Q: The target is a bacterial HPt domain-containing protein: MEWVDRKVLQQLAEDIGPDMLPVVIAVFIEEVGEQLSQLRPLYEQGEWEALARVAHSMKSSCGSYGAMTSYQQVMALEMASKQADVAEAERQLQLLEASLPQVLAFLTDYQ

The starting antibody Fv, numbered sequentially along each chain, is: VH: QVQLQESGPGLVKPSETLSLTCSISGVSVSAVSWSWIRQSPGKGLEWIGYINPSGRPLYNPSLKSRLTISVDTSKNQFSLKITSVTAADTAVYYCASRSLGIKGTFAYWGQGTPVTVSS VL: EIVLTQSPATLSVSPGGRASLSCRASQSIGKALSWYQQKPGQAPRLVIYGASKRATDISPRFSGSRSGTDFNLTISRMQSGDFAVYFCQQNLILPYTFGQGTKLEIK

In silico complex, binder last:
Amino acid sequence: MEWVDRKVLQQLAEDIGPDMLPVVIAVFIEEVGEQLSQLRPLYEQGEWEALARVAHSMKSSCGSYGAMTSYQQVMALEMASKQADVAEAERQLQLLEASLPQVLAFLTDYQ
Amino acid sequence: QVQLQESGPGLVKPSETLSLTCSISGVSVSAVSWSWIRQSPGKGLEWIGYINPSGRPLYNPSLKSRLTISVDTSKNQFSLKITSVTAADTAVYYCASRSLGIKGTFAYWGQGTPVTVSS
Amino acid sequence: EIVLTQSPATLSVSPGGRASLSCRASQSIGKALSWYQQKPGQAPRLVIYGASKRATDISPRFSGSRSGTDFNLTISRMQSGDFAVYFCQQNLILPYTFGQGTKLEIK
Repeated sequence: MEWVDRKVLQQLAEDIGPDMLPVVIAVFIEEVGEQLSQLRPLYEQGEWEALARVAHSMKSSCGSYGAMTSYQQVMALEMASKQADVAEAERQLQLLEASLPQVLAFLTDYQ
Repeated sequence: QVQLQESGPGLVKPSETLSLTCSISGVSVSAVSWSWIRQSPGKGLEWIGYINPSGRPLYNPSLKSRLTISVDTSKNQFSLKITSVTAADTAVYYCASRSLGIKGTFAYWGQGTPVTVSS
Repeated sequence: EIVLTQSPATLSVSPGGRASLSCRASQSIGKALSWYQQKPGQAPRLVIYGASKRATDISPRFSGSRSGTDFNLTISRMQSGDFAVYFCQQNLILPYTFGQGTKLEIK
């Protein structure tokens, strides 16, 4: 399974310069990794508005780097959070906890 | 250039609060993220948590309900508090920071301060 | 949480020899692995980061490698200052975690 669309990464490298790609990927890994660690606590505390805001930010980041499976999962998590749909939020959170570490691990090769 | 030094009581009674301070020189406490790491014979090296430049802490979930990490910019220091300590909290405590551009990799360490939890 | 398993627990090597230390991650972490050296009474010292990159002022006798989730630290031409405890550490996912250590001792 391809966790990241390489064509999106290639286009990003062309847009910003190939020497900058490792730099922006390092920032993505750090920021998204921190955001991932925030999701479970926010869900458990019932902080639906905050959970939706973090998911929204992660959605933008995932789309920009071609992580489309994670993009769909954070989009669904954002929607579930806005609706306080506990079961759907839990389902998407479990999927993200499985998928995002693999996205991040894949991206370390571009550092 | 960058130097970190831990300070605080070496002996803490069970159920009380462990309180440590890391003094930083050579760089502003606001410049990077700072971590607490401890080392014990039973659990080895354990990352406790960090505080980022915006002042927001992140904690190891195994300890989070008992932890407070905070920063004092006027003294160029950051601190650790662990409440309700037990013998399991006996360890050498290190403050540490990453090299610029390498998250979560600890290039700068204090010398460590031993803390014993005992009656 | 990502578990790092180091082997062997203790490795005996003659001065001038070659040591190879292993660290296995419980899941993929890409290149997000560091190695530290710790001598008695001292804080850990960063040796390798990014699986294979040497930290500042670290001898080229130290090298790191990766195959999937298996990581190795190799020290060639062992010198007296190389006998220490070595830890691996992952920095991909919070909480950051460390291996239990390999003691490298003189044979």

A: All the structures and outcomes here are computed predictions of the binding interface, not measurements.

Q: What does the first round, VL Ile93Leu + Leu94Ser, do?

A: VL Ile93 starts against target Pro101, and VL Leu94 against target Ser37. The pair is predicted to weaken binding greatly, so the starting design remains the current lead. VL Leu93 keeps its partner, while VL Ser94 hydrogen-bonds to target Ser37. That bond may not repay the lost nonpolar packing, though either swap could be responsible.

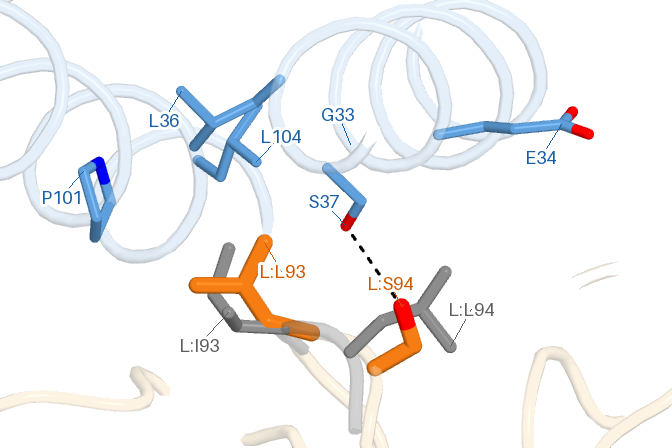
VL Ile93Leu + Leu94Ser near target Ser37 and Pro101, with old side chains gray, new ones orange and target residues blue. In every panel, a dashed line is a polar contact in that particular model; a bond that most other predictions lack is treated as absent in the text.

Q: What about VH Leu58Ile + VL Ala32Pro?

A: VH Leu58 rests on target Glu34, while VL Ala32 has no stable contact. Predicted affinity is far lower. No reliable pose emerges, so contacts cannot explain why, though proline may distort its loop.

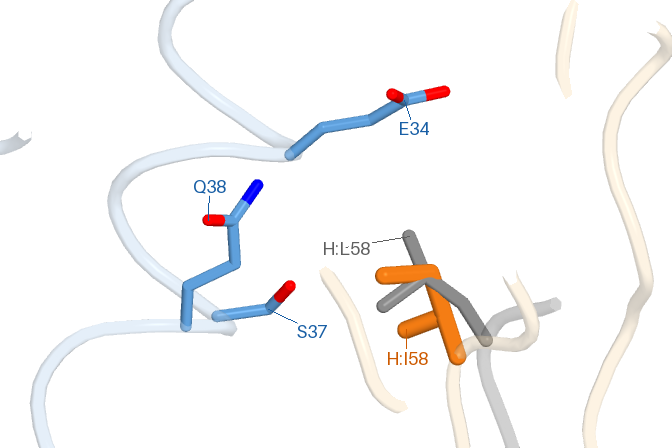
VH Leu58Ile near target Glu34, Ser37 and Gln38.

Q: And VH Lys103Phe + Thr105Ala?

A: VH Lys103 lies against target Ile29 and Glu30; VH Thr105 has no steady partner. This is a predicted gain, and both swaps carry forward. The phenylalanine only grazes target Thr108, but VH Asn52 gains a hydrogen bond to target Glu34, and VH Arg98 a salt bridge to target Glu30. The benefit may therefore be indirect.

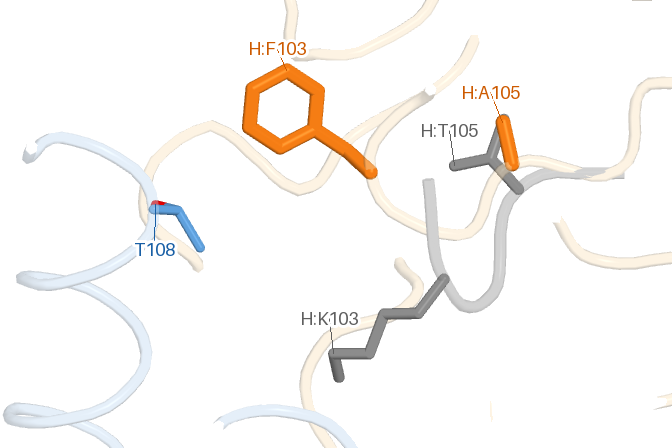
VH Lys103Phe + Thr105Ala near target Thr108, with the old binder overlaid on the new pose.

Q: How does VH Leu58Lys + VL Leu92Met fare?

A: VH Leu58 touches target Glu34, and VL Leu92 sits against target Leu104 and Ala105. The variant underperforms badly in silico, with no dependable pose. Longer, more flexible side chains may fit these sites less well than leucine.

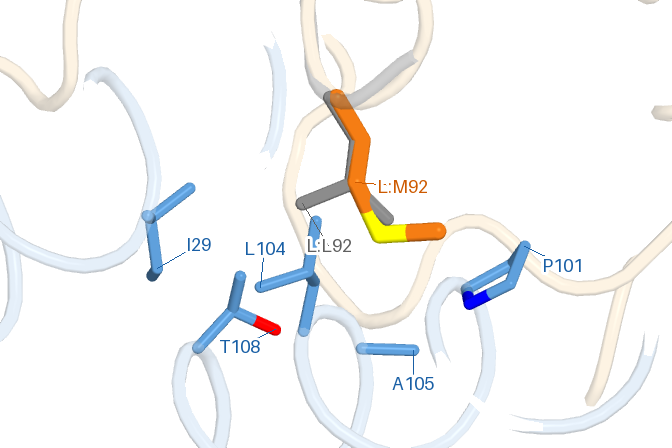
VL Leu92Met, overlaid on the earlier pose, near target Leu104 and Ala105.

Q: What happens with VH Ser54Arg + VL Leu94Phe?

A: VH Ser54 makes no lasting contact, while VL Leu94 covers target Glu34 and Ser37. Predicted affinity is higher, making this the current lead. VH Arg54 brushes target Glu31, and VL Phe94 rests on target Ser37. VH Tyr50 gains a hydrogen bond to target Glu30 and VH Phe103 reaches target Gln111, although VH Asn52 loses its bond. Arginine plausibly suits this acidic helix, but neither swap is isolated.

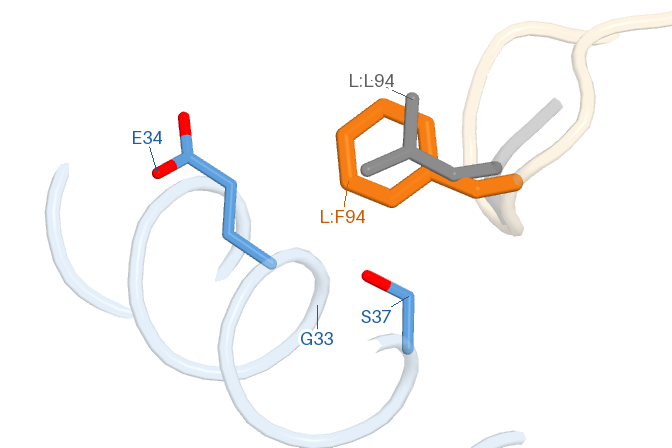
VL Leu94Phe near target Gly33, Glu34 and Ser37.

Q: What about VL Gly30Asn + Phe94Leu?

A: VL Gly30 skims target Ala105 and Thr108, and VL Phe94 meets target Ser37. The predicted loss is large, and the pose is uncertain. Leucine at VL position 94 appears in earlier leads, so suspicion falls on the asparagine, which may crowd the target helix.

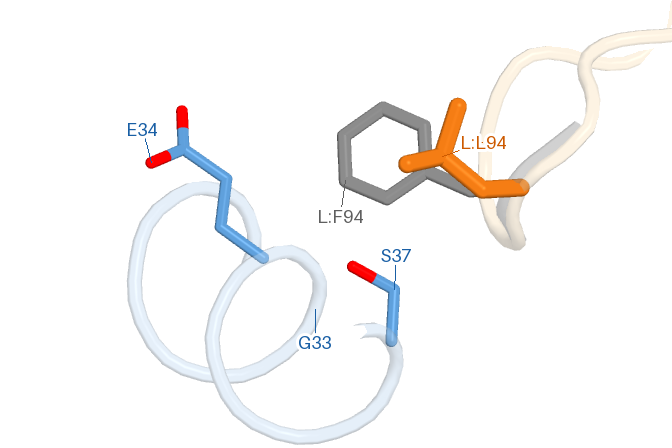
VL Phe94Leu, overlaid on the earlier pose, near target Glu34 and Ser37.

Q: And VH Arg56Thr + VL Ile93Val?

A: VH Arg56 lightly touches target Glu34, while VL Ile93 leans on target Pro101. The pair is predicted to weaken binding sharply. Both contacts persist, but others shift: VH Tyr50 loses its bond to target Glu30, and VH Phe103 its packing on target Gln111. Less positive charge or less bulk could matter; the contacts do not settle it.

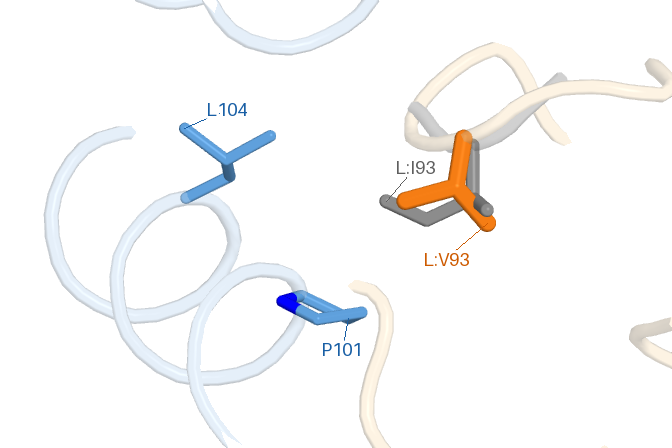
VL Ile93Val near target Pro101 and Leu104.

Q: What comes of VH Phe103Met + VL Tyr96Ala?

A: VH Phe103 lies against target Gln111, and VL Tyr96 just reaches target Glu30. Predicted affinity is about the same, so the current lead stays. Methionine keeps its contact, while alanine has no steady one. Neither ring seems essential.

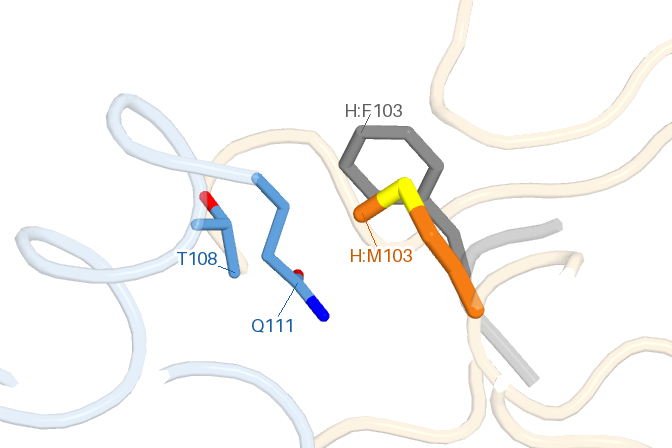
VH Phe103Met near target Thr108 and Gln111.

Q: How about VH Asn52Arg + Arg98Asn?

A: VH Asn52 grazes target Glu34, and VH Arg98 forms a salt bridge with target Glu30. The result is a large predicted loss. VH Arg52 pairs with target Glu31 and Glu34, but the original bridge disappears, along with packing by VH Leu100 and VL Phe94. Where a charge sits probably matters more than adding salt bridges.

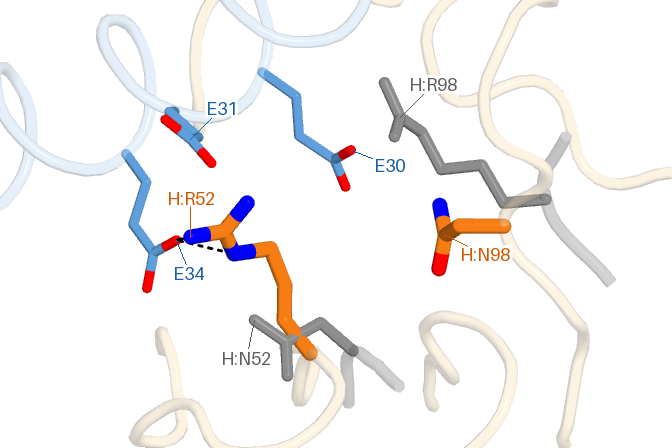
VH Asn52Arg + Arg98Asn near target Glu30, Glu31 and Glu34.

Q: What does VH Ser33Lys + VL Phe94Glu do?

A: VH Ser33 brushes target Glu30, and VL Phe94 rests on target Ser37. Predicted affinity is much lower. The lysine bridges to target Glu30 and Glu34, but VH Tyr50 loses its hydrogen bonds to both. VL Glu94 bonds to target Ser37, yet its negative charge may be unwelcome beside an acidic patch.

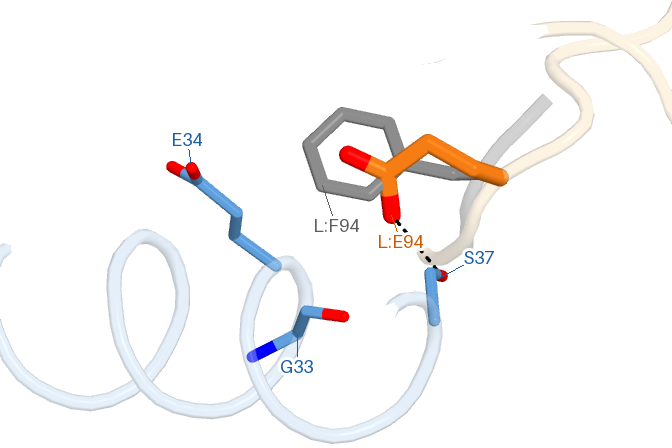
VL Phe94Glu near target Gly33, Glu34 and Ser37.

Q: And VH Ile102Leu + VL Phe94Leu?

A: VH Ile102 has no stable contact, and VL Phe94 still sits on target Ser37. This variant outperforms the current lead in silico and replaces it. VL Leu94 spans target Ser37 and Glu34. That glutamate also gains a salt bridge from VH Arg54, a hydrogen bond from VH Asn52 and packing from VH Leu58. VH Leu102 has no steady partner, so any contribution is probably indirect. The result adds to the suspicion of VL Gly30Asn in round six.

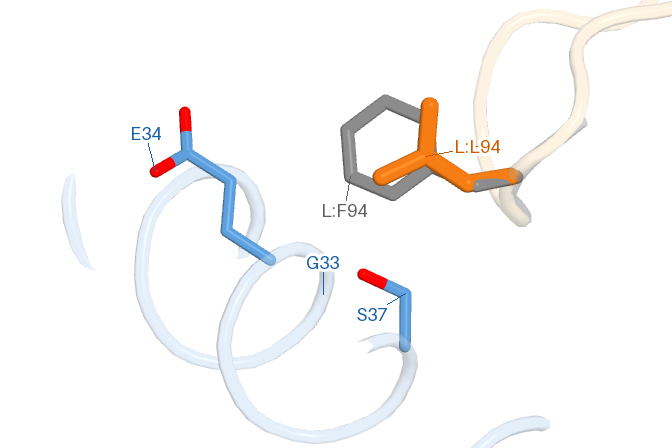
VL Phe94Leu near target Gly33, Glu34 and Ser37.

Q: What happens with VH Arg56Glu + Arg98Gly?

A: VH Arg56 skims target Gln38, while VH Arg98 pairs with target Glu30. The swaps are predicted to weaken binding greatly. Glycine removes the salt bridge, VH Leu100 loses its packing on target Glu30, and VH Glu56 lands near target Glu34. Lost attraction and new repulsion likely combine.

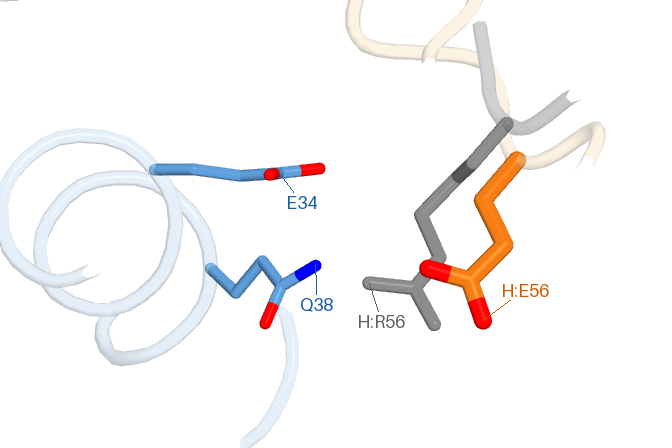
VH Arg56Glu near target Glu34 and Gln38.

Q: What about VH Phe103Tyr + VL Lys31Asp?

A: VH Phe103 covers target Thr108 and Gln111. VL Lys31 lies against target Thr108 and Asp109, with a backbone hydrogen bond to the threonine. Predicted affinity is lower. The antibody adopts a different pose, with the tyrosine bonding to target Gln102 and the aspartate's backbone to that of target Glu97. Repulsion from target Asp109 may encourage the move.

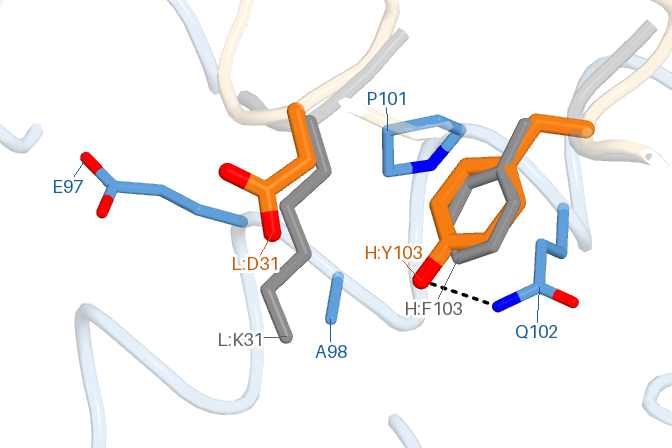
VH Phe103Tyr + VL Lys31Asp near target Glu97, Ala98 and Gln102, with the old binder overlaid on the new pose.

Q: How does VL Gly30Leu + Lys31Gln fare?

A: VL Gly30 grazes target Ala105 and Thr108, while VL Lys31 holds target Thr108 and Asp109. The pair underperforms severely in silico and gives no trustworthy pose. Both replacements of this glycine accompany large predicted losses, suggesting a need for its small size or backbone freedom, though neither occurs alone.

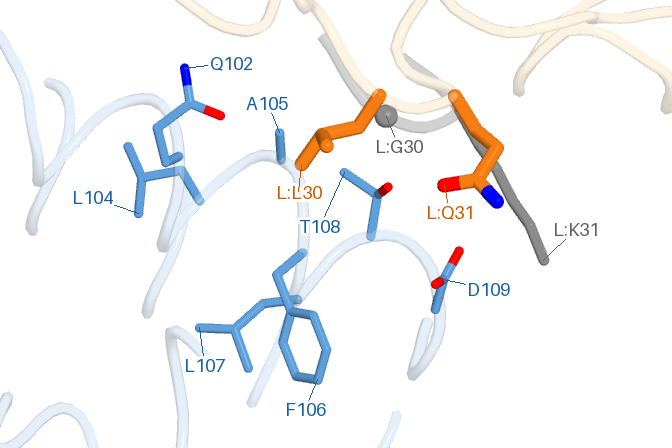
VL Gly30Leu + Lys31Gln, overlaid on the earlier pose, near target Ala105, Thr108 and Asp109.

Q: And VH Tyr50Leu + Phe103Met?

A: VH Tyr50 presses against target Glu34 and hydrogen-bonds to it; VH Phe103 meets target Thr108 and Gln111. Predicted binding is essentially unchanged, and the current lead stays. Methionine retains target Gln111, but leucine hardly reaches target Glu34, which also loses its bridge to VH Arg54. The contacts do not explain why this costs so little.

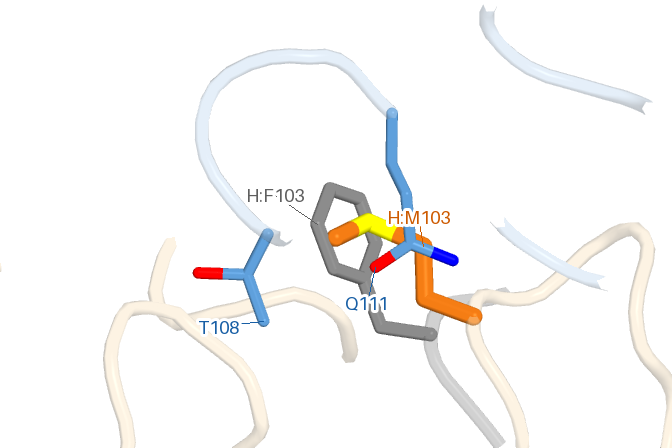
VH Phe103Met near target Thr108 and Gln111.

Q: What does VH Tyr50Trp + Arg98Lys do?

A: VH Tyr50 bonds to target Glu34, and VH Arg98 pairs with target Glu30. This brings a predicted loss. Lysine keeps the salt bridge, while tryptophan packs without the hydrogen bond, and VH Arg54 loses its bridge. Since the previous round tolerates those same losses, tryptophan's bulk or lysine's different geometry is the likelier cause.

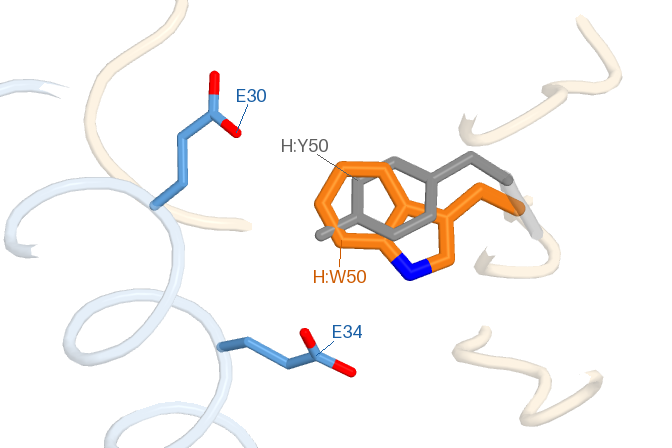
VH Tyr50Trp near target Glu30 and Glu34.

Q: Which design comes out best overall?

A: The design from round eleven does, with a confidently modelled interface and far higher predicted affinity than the start. It carries VH Ser54Arg + Ile102Leu + Lys103Phe + Thr105Ala, with VL back at its starting sequence: VH: QVQLQESGPGLVKPSETLSLTCSISGVSVSAVSWSWIRQSPGKGLEWIGYINPRGRPLYNPSLKSRLTISVDTSKNQFSLKITSVTAADTAVYYCASRSLGLFGAFAYWGQGTPVTVSS VL: EIVLTQSPATLSVSPGGRASLSCRASQSIGKALSWYQQKPGQAPRLVIYGASKRATDISPRFSGSRSGTDFNLTISRMQSGDFAVYFCQQNLILPYTFGQGTKLEIK

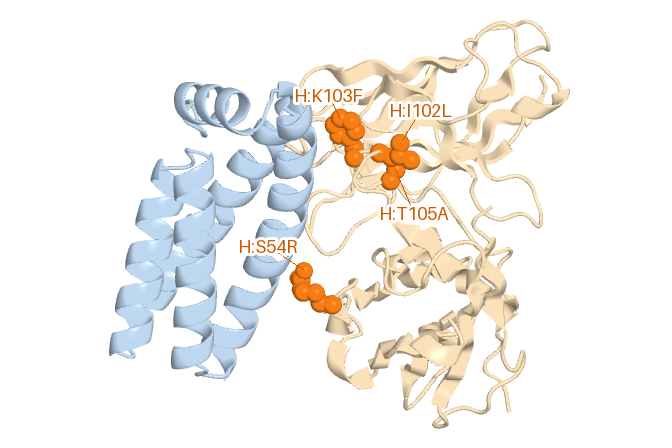
The final complex, with the target pale blue, the binder pale orange and side chains that differ from the start as orange spheres.

Q: What does this target want from a binder?

A: The predictions favor well-placed positive charges and hydrogen-bond donors along its acidic helix: VH Arg98 for target Glu30, and VH Arg54, Asn52 and Tyr50 for target Glu34, though leucine appears tolerable in place of the tyrosine.

They also favor nonpolar packing, with VH Leu58, VH Leu100 and VL Leu94 on that helix, and VL Leu92 and Ile93 on target Pro101, Leu104 and Ala105. Near target Thr108 to Gln111, they prefer phenylalanine or methionine at VH position 103, together with VL Gly30 and Lys31.

Because the swaps come in pairs, each preference is an inference. The predictions argue against replacing VH Arg98, enlarging VL Gly30, placing acidic side chains at VH position 56 or VL positions 31 and 94, and adding salt bridges at the expense of existing contacts.